# Minibinder design against a ribonuclease P protein

The target is the ribonuclease P protein component from an Acidobacteriota bacterium.

Target sequence: MDDERRFRGQERLHKRRQYLDVYGRGRKIHCRHFVVYVLENGLDHHRLGITVSRKVGKAVVRNKVKRRLREVFRASKPNWNVHFDIVLNVKRSAAEAVFQSLWTDFREALRRLEEEGHAGSCGSGPAATV

Starting binder: QFLSEEELEDVKILKKAYKKMQIEYNRLEKRVKASPSPEDEEMLSALREFMDRYEAFFAAIAAGSSEGLSDTMDMLLGMATVLLNGDDDDDQ

Folding the sequences together gives this model.
Amino acid sequence: MDDERRFRGQERLHKRRQYLDVYGRGRKIHCRHFVVYVLENGLDHHRLGITVSRKVGKAVVRNKVKRRLREVFRASKPNWNVHFDIVLNVKRSAAEAVFQSLWTDFREALRRLEEEGHAGSCGSGPAATV
Amino acid sequence: QFLSEEELEDVKILKKAYKKMQIEYNRLEKRVKASPSPEDEEMLSALREFMDRYEAFFAAIAAGSSEGLSDTMDMLLGMATVLLNGDDDDDQ
């Protein structure tokens, strides 16, 4: 029952090319603690990649931020008919952000995508009511 | 338009990533020439596109431009972590 909220290996961007595609062709959404890059992937699930440069902190700090953002993704990955490859490019402020702030940023980015009517659900833009 | 010591260090990281892109581009170009494949050709195009972005950034710094440099530098640093270290947390 919790499979939709679990972070699985197939839900990770593994290859350098996948990251480069998202950075190169993806839509950019600025948040407080990270920039979200999204690119439609045509799969039946979302995939997540996280980049944390050295400016954010030492390896322990960077790994902690990655783990927390993977948890944010697991807890809030959208249940949409259109799926995305998502890269979170982490800002320095994320090192000291509380989990709720990271969660709020991610959900706001998803809300912006959904409101544009292109990312939310296949055929659900105006939702058949209009 | 003066870069801080931290920003100068970040530029060194970007130059290293760009050099690695050049090496990979040359290797991939040779491979595509010898044995064409759509996957390799798409990767070659992606590398060229990113190298163009790095080159534009370096040109902007040389020209003394400061507009949008922080956002561009952050993006390029994110790409550098992928190119130099992969997507994992290997801080060797």

Everything said here about structure and binding comes from computational prediction rather than measurement.

1. Swapping in glutamate 39 to aspartate, glutamate 42 to leucine and aspartate 74 to lysine is predicted to weaken binding. The binder loses salt bridges to the target's Arg17 and Lys55, and its new Lys74 sits near the target's Lys91, where like charges probably repel. The starting binder remains the current lead, and changes carry forward only when a mutant replaces it.

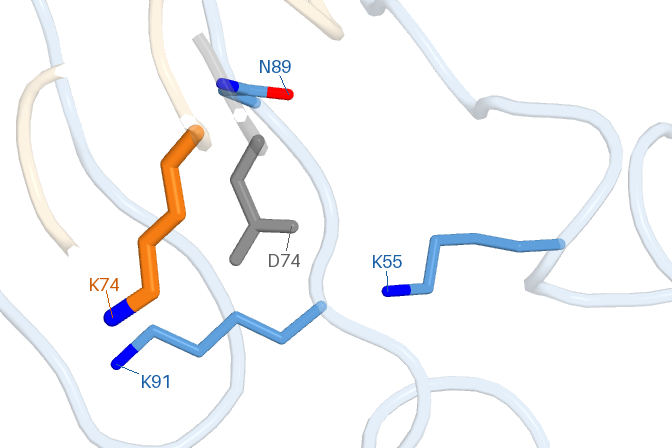
Aspartate 74 to lysine, with the old side chain gray, the new one orange and the target's Lys55, Asn89 and Lys91 blue. In every panel, a dashed line is a polar contact in that particular model; a bond that most other predictions lack is treated as absent in the text.

2. Glutamate 24 to serine with aspartate 71 to valine probably makes a worse binder, by prediction. Serine cannot keep the salt bridge to the target's Arg16, while valine leaves the target's His30 and only grazes its Lys28. Both changes remove negative charge beside basic residues.

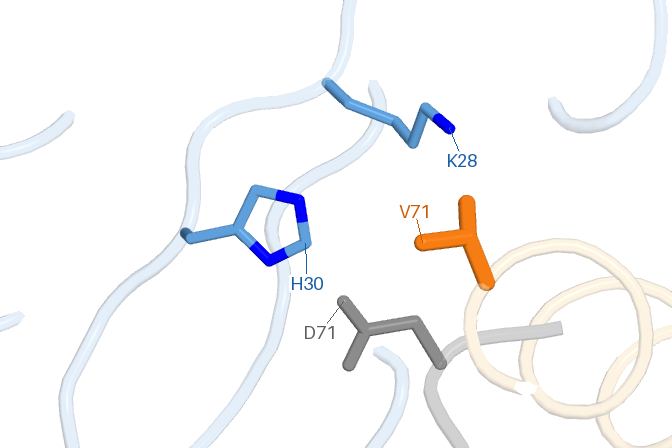
Aspartate 71 to valine, with the target's Lys28 and His30.

3. Introduced together, methionine 79 to tyrosine and valine 82 to glutamate are a predicted setback. The binder's Tyr79 reaches more of the target, touching Arg16, Tyr19, Leu20 and Tyr23. Its Glu82, however, trades the target's Arg16 and Tyr19 for Thr51, and a charge may fit poorly in this largely nonpolar patch.

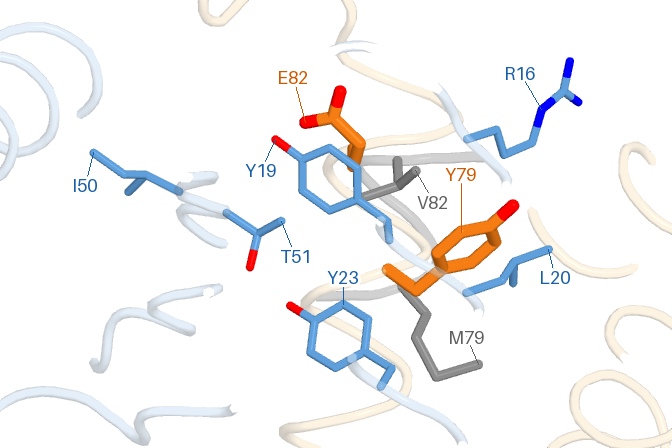
Methionine 79 to tyrosine and valine 82 to glutamate, with the target's Arg16, Tyr19, Leu20, Tyr23, Ile50 and Thr51.

4. The mutant with glutamate 39 to phenylalanine, phenylalanine 50 to tyrosine and leucine 83 to asparagine loses predicted affinity. The binder shifts, its Tyr50 keeps the target's Leu20 but loses Tyr23 and Gly24, and its Asn83 makes no lasting contact. Two more polar side chains plausibly loosen the hydrophobic packing.

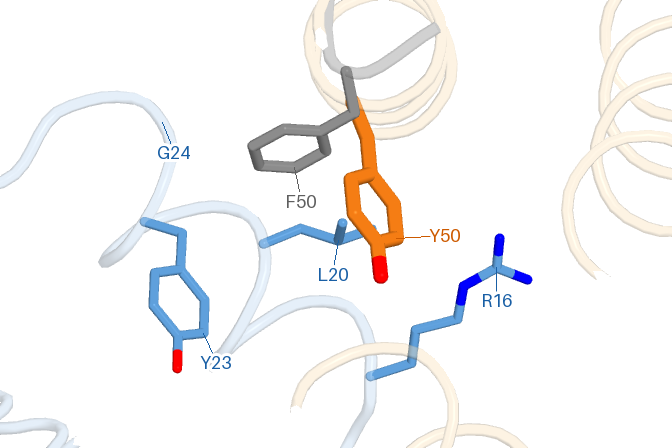
Phenylalanine 50 to tyrosine, with the target's Arg16, Leu20, Tyr23 and Gly24.

5. With threonine 81 to glutamate and aspartate 89 to histidine, the binder is expected to bind about as strongly as the current lead. Its Glu81 still rests against the target's Ser53 and adds Val52. Its loop residue Asp89 only brushes the target's Asn63 and Lys66, so histidine has little to lose.

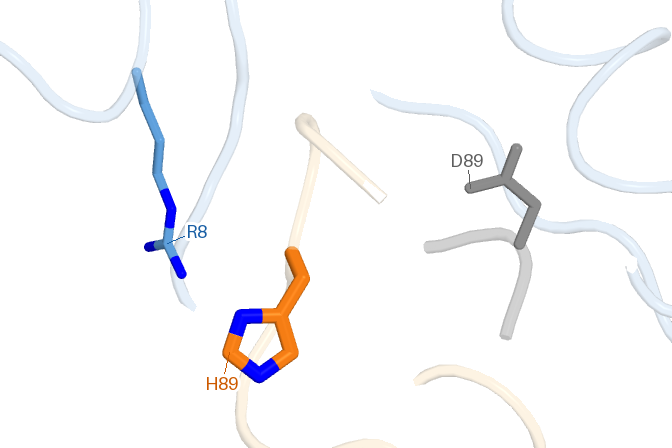
Aspartate 89 to histidine, with the target's Arg8 and the old binder overlaid on the new pose.

6. Aspartate 71 to leucine with valine 82 to methionine appears detrimental in the model. The binder's Leu71 stays against the target's His30, and its Met82 extends to the target's Tyr23 and Thr51. The binder's Met75 loses that same Tyr23, so the longer side chain may disturb existing packing.

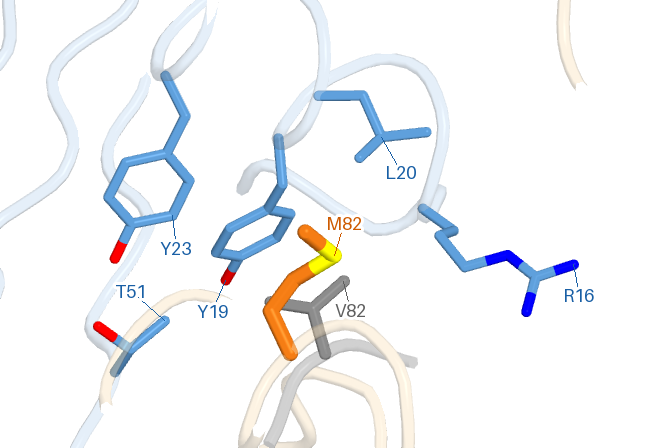
Valine 82 to methionine, with the target's Arg16, Tyr19, Leu20, Tyr23 and Thr51.

7. Swapping in glutamate 9 to aspartate, arginine 53 to lysine and aspartate 71 to glutamate leaves predicted binding about the same. Every charge is preserved, and the binder's Glu71 still meets the target's His30. Lysine gives up hydrogen bonds to the backbone of the target's Tyr23 and Gly24, suggesting these are dispensable.

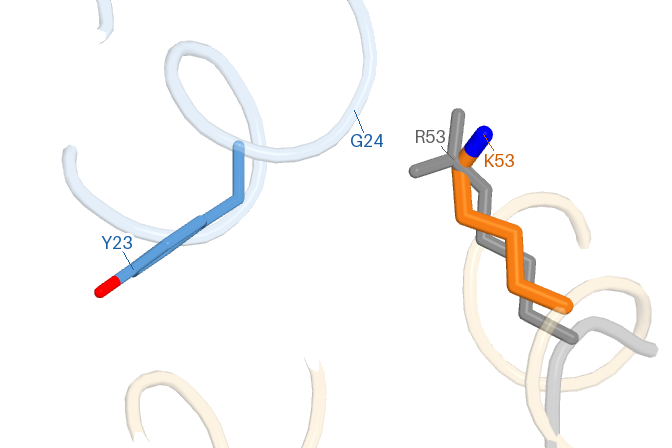
Arginine 53 to lysine, with the target's Tyr23 and Gly24.

8. Glutamate 9 to proline, glutamate 24 to lysine and glutamate 39 to glutamine probably give a worse binder, as modelled. The binder's Lys24 puts a positive charge by the target's Arg16 in place of a salt bridge, and its Gln39 loses the backbone hydrogen bond with the target's Arg17. Proline may also strain the binder's first helix.

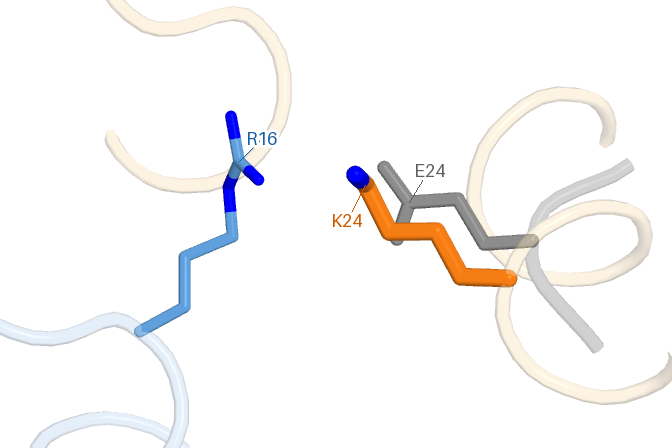
Glutamate 24 to lysine, with the target's Arg16.

9. Aspartate 71 to asparagine with valine 82 to methionine is a computed setback. The binder's Asn71 slips off the target's His30, and its Met82 reaches only what valine does. As in mutant 6, the bulkier residue comes with a lost acid, so their effects cannot be separated.

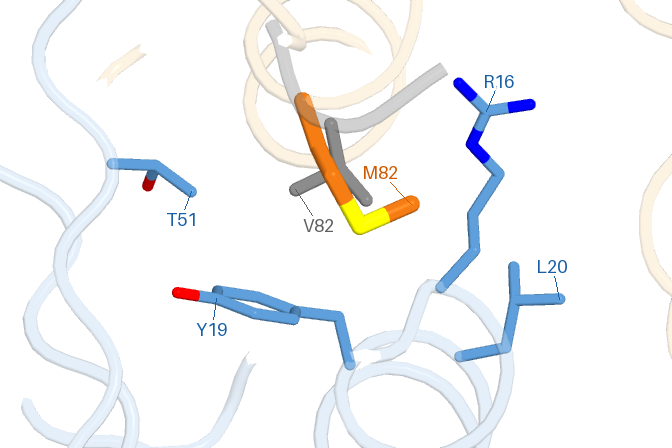
Valine 82 to methionine, with the target's Arg16, Tyr19, Leu20 and Thr51.

10. The mutant with glutamate 42 to tyrosine and leucine 77 to lysine loses predicted affinity. Tyrosine lies against the target's Arg17 and hydrogen bonds to its Asp21, but forfeits the salt bridge. The binder's Lys77 also faces the target's Lys55, a likely repulsion.

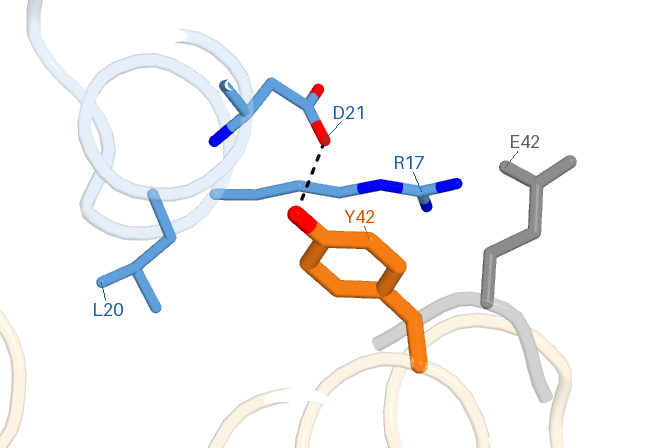
Glutamate 42 to tyrosine, with the target's Arg17, Leu20 and Asp21.

11. With arginine 53 to asparagine, leucine 77 to glutamine and methionine 79 to phenylalanine, the binder is expected to bind more weakly than the current lead. Its Phe79 keeps the target's Tyr23, and its Gln77 remains peripheral. Its Asn53 drops the hydrogen bonds to the target's backbone, but so does the tolerated lysine, leaving the decline unexplained.

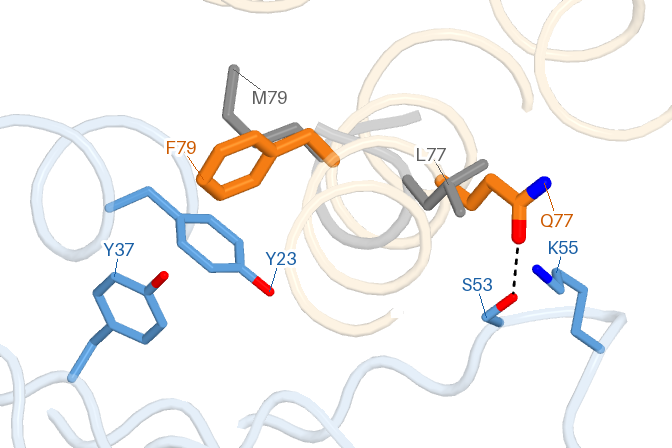
Methionine 79 to phenylalanine and leucine 77 to glutamine, with the target's Tyr23, Tyr37, Ser53 and Lys55.

12. Glutamate 6 to lysine with aspartate 89 to glutamate appears inconsequential in the model. The binder's position 6 loses its salt bridge to the target's Arg92, but the binder's Asp10 takes over, which may cushion the charge reversal. Its Glu89 finds no stable partner.

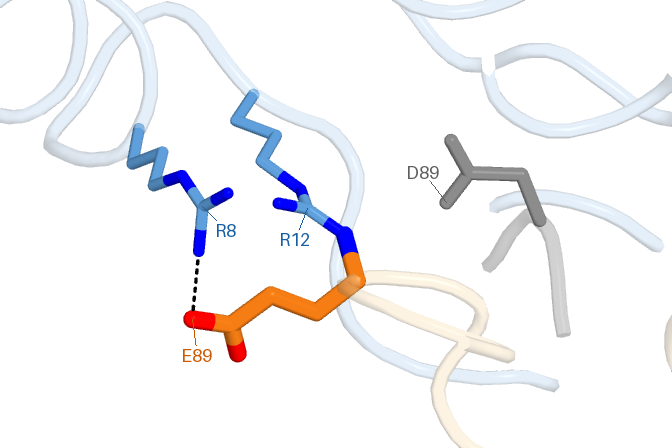
Aspartate 89 to glutamate, with the target's Arg8 and Arg12 and the old binder overlaid on the new pose.

13. Swapping in glutamate 9 to glutamine and glutamate 42 to aspartate leaves a roughly equal binder by prediction. The binder's position 9 stays clear of the target. Although the pose moves, the shorter Asp42 still pairs with the target's Arg17, suggesting charge matters more here than length.

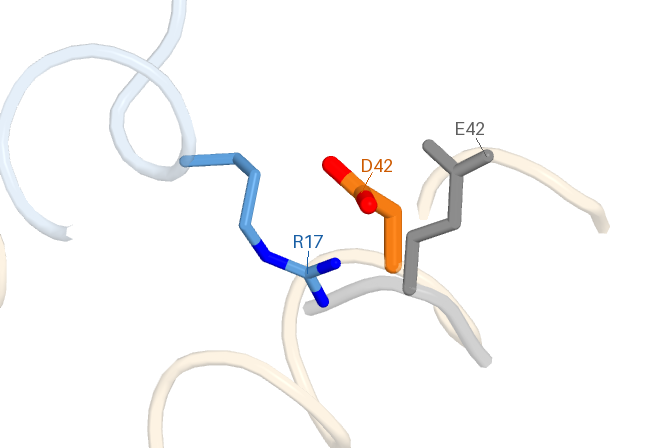
Glutamate 42 to aspartate, with the target's Arg17 and the old binder overlaid on the new pose.

14. Lysine 15 to glutamate, alanine 46 to aspartate and aspartate 74 to leucine probably make a better binder, as modelled. The binder's Asp46 forms salt bridges with the target's Arg16 and Arg17 and touches Leu20, where alanine holds nothing. Its Leu74 gives up the target's Lys55, keeps the backbone hydrogen bond with Asn89 and packs against Lys91, without lysine's like charge. The binder's Glu15 makes no lasting contact. The new bridges are a plausible cause, though no change is tested alone. This mutant becomes the current lead.

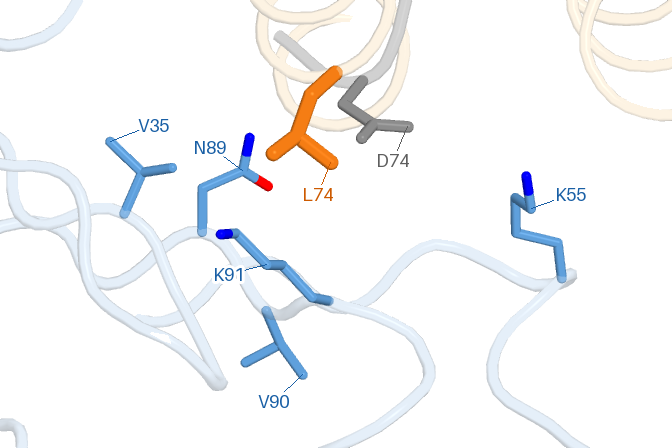
Aspartate 74 to leucine, with the target's Val35, Lys55, Asn89, Val90 and Lys91.

15. Introduced into this binder, lysine 16 to arginine and methionine 43 to histidine are a large predicted improvement. The binder's residue 16 stays off the interface, and its His43 lies against the target's Arg16 as methionine does. Contact with the target's Leu20 is gained by the binder's Met79 and lost by its Phe50. These modest differences do not explain so large a gain. This mutant becomes the current lead.

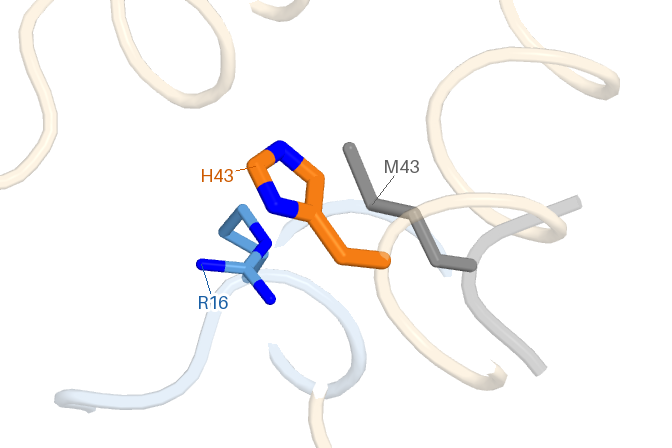
Methionine 43 to histidine, with the target's Arg16.

16. The mutant with glutamate 39 to aspartate and arginine 53 to tyrosine loses predicted affinity. Both positions are now marginal: the binder's Asp39 has no steady partner, and its Tyr53 only skims the target's Leu20 and Gly24. The binder's Met79 loses Leu20 as its Phe50 regains it, so the cost may be indirect.

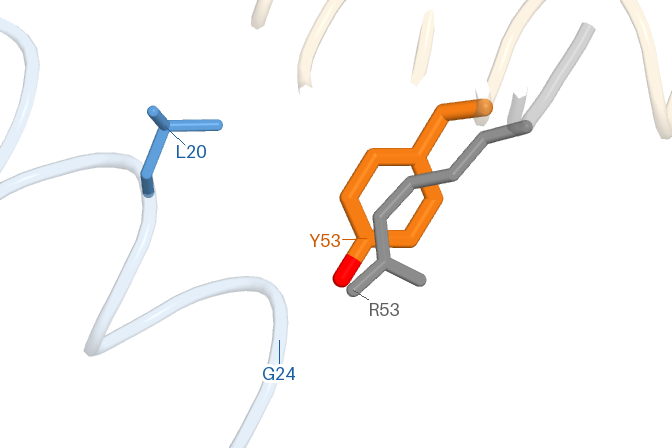
Arginine 53 to tyrosine, with the target's Leu20 and Gly24.

17. With glutamate 9 to serine, glutamate 29 to glutamine and glutamate 49 to isoleucine, the binder is expected to bind far more weakly than the current lead. Isoleucine loses the salt bridge to the target's Arg17, while the other two positions have little or no target contact. That lost bridge and the overall drop in negative charge may both contribute.

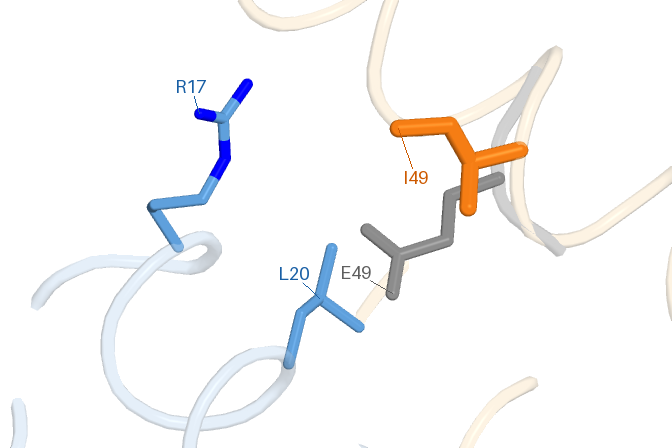
Glutamate 49 to isoleucine, with the target's Arg17 and Leu20.

The best design is mutant 15, which includes the changes of mutant 14. Its interface is confidently modelled, and it is predicted to bind far better than the starting binder.

Final binder: QFLSEEELEDVKILERAYKKMQIEYNRLEKRVKASPSPEDEEHLSDLREFMDRYEAFFAAIAAGSSEGLSDTMLMLLGMATVLLNGDDDDDQ

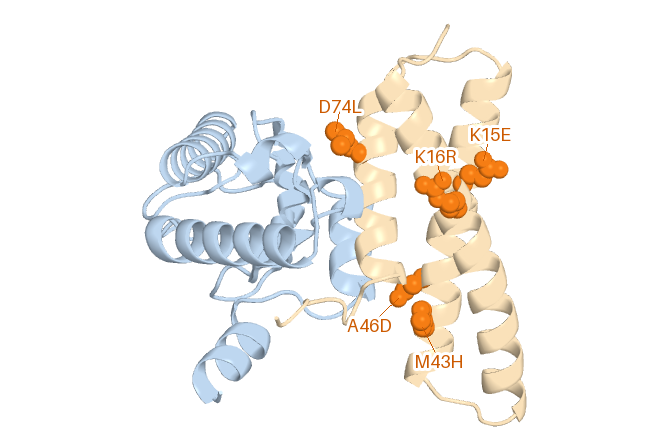
The final complex, with the target pale blue, the binder pale orange and side chains that differ from the start as orange spheres.

The predictions favor a binder with acids surrounding a hydrophobic patch. Its second helix meets the target's Arg16 and Arg17 with Asp46 and Glu49, supported by Glu42 and His43. Elsewhere, the binder's Glu6 and Asp10 pair with the target's Lys55, and its Asp71 with Lys28 and His30. On its third helix, nonpolar Met75, Met79, Val82 and Leu83 cover the target's Tyr19, Leu20 and Tyr23, and Leu74 sits by the target's Asn89.

Because changes come in groups, individual preferences remain inferences. The predictions favor keeping acids at binder positions 24, 42, 49 and 71, and disfavor lysine at 24, 74 or 77, beside the target's own positive charges. Mutants with aromatic rings at 79, longer side chains at 82 or asparagine at 83 also fare worse, even when they touch more of the target.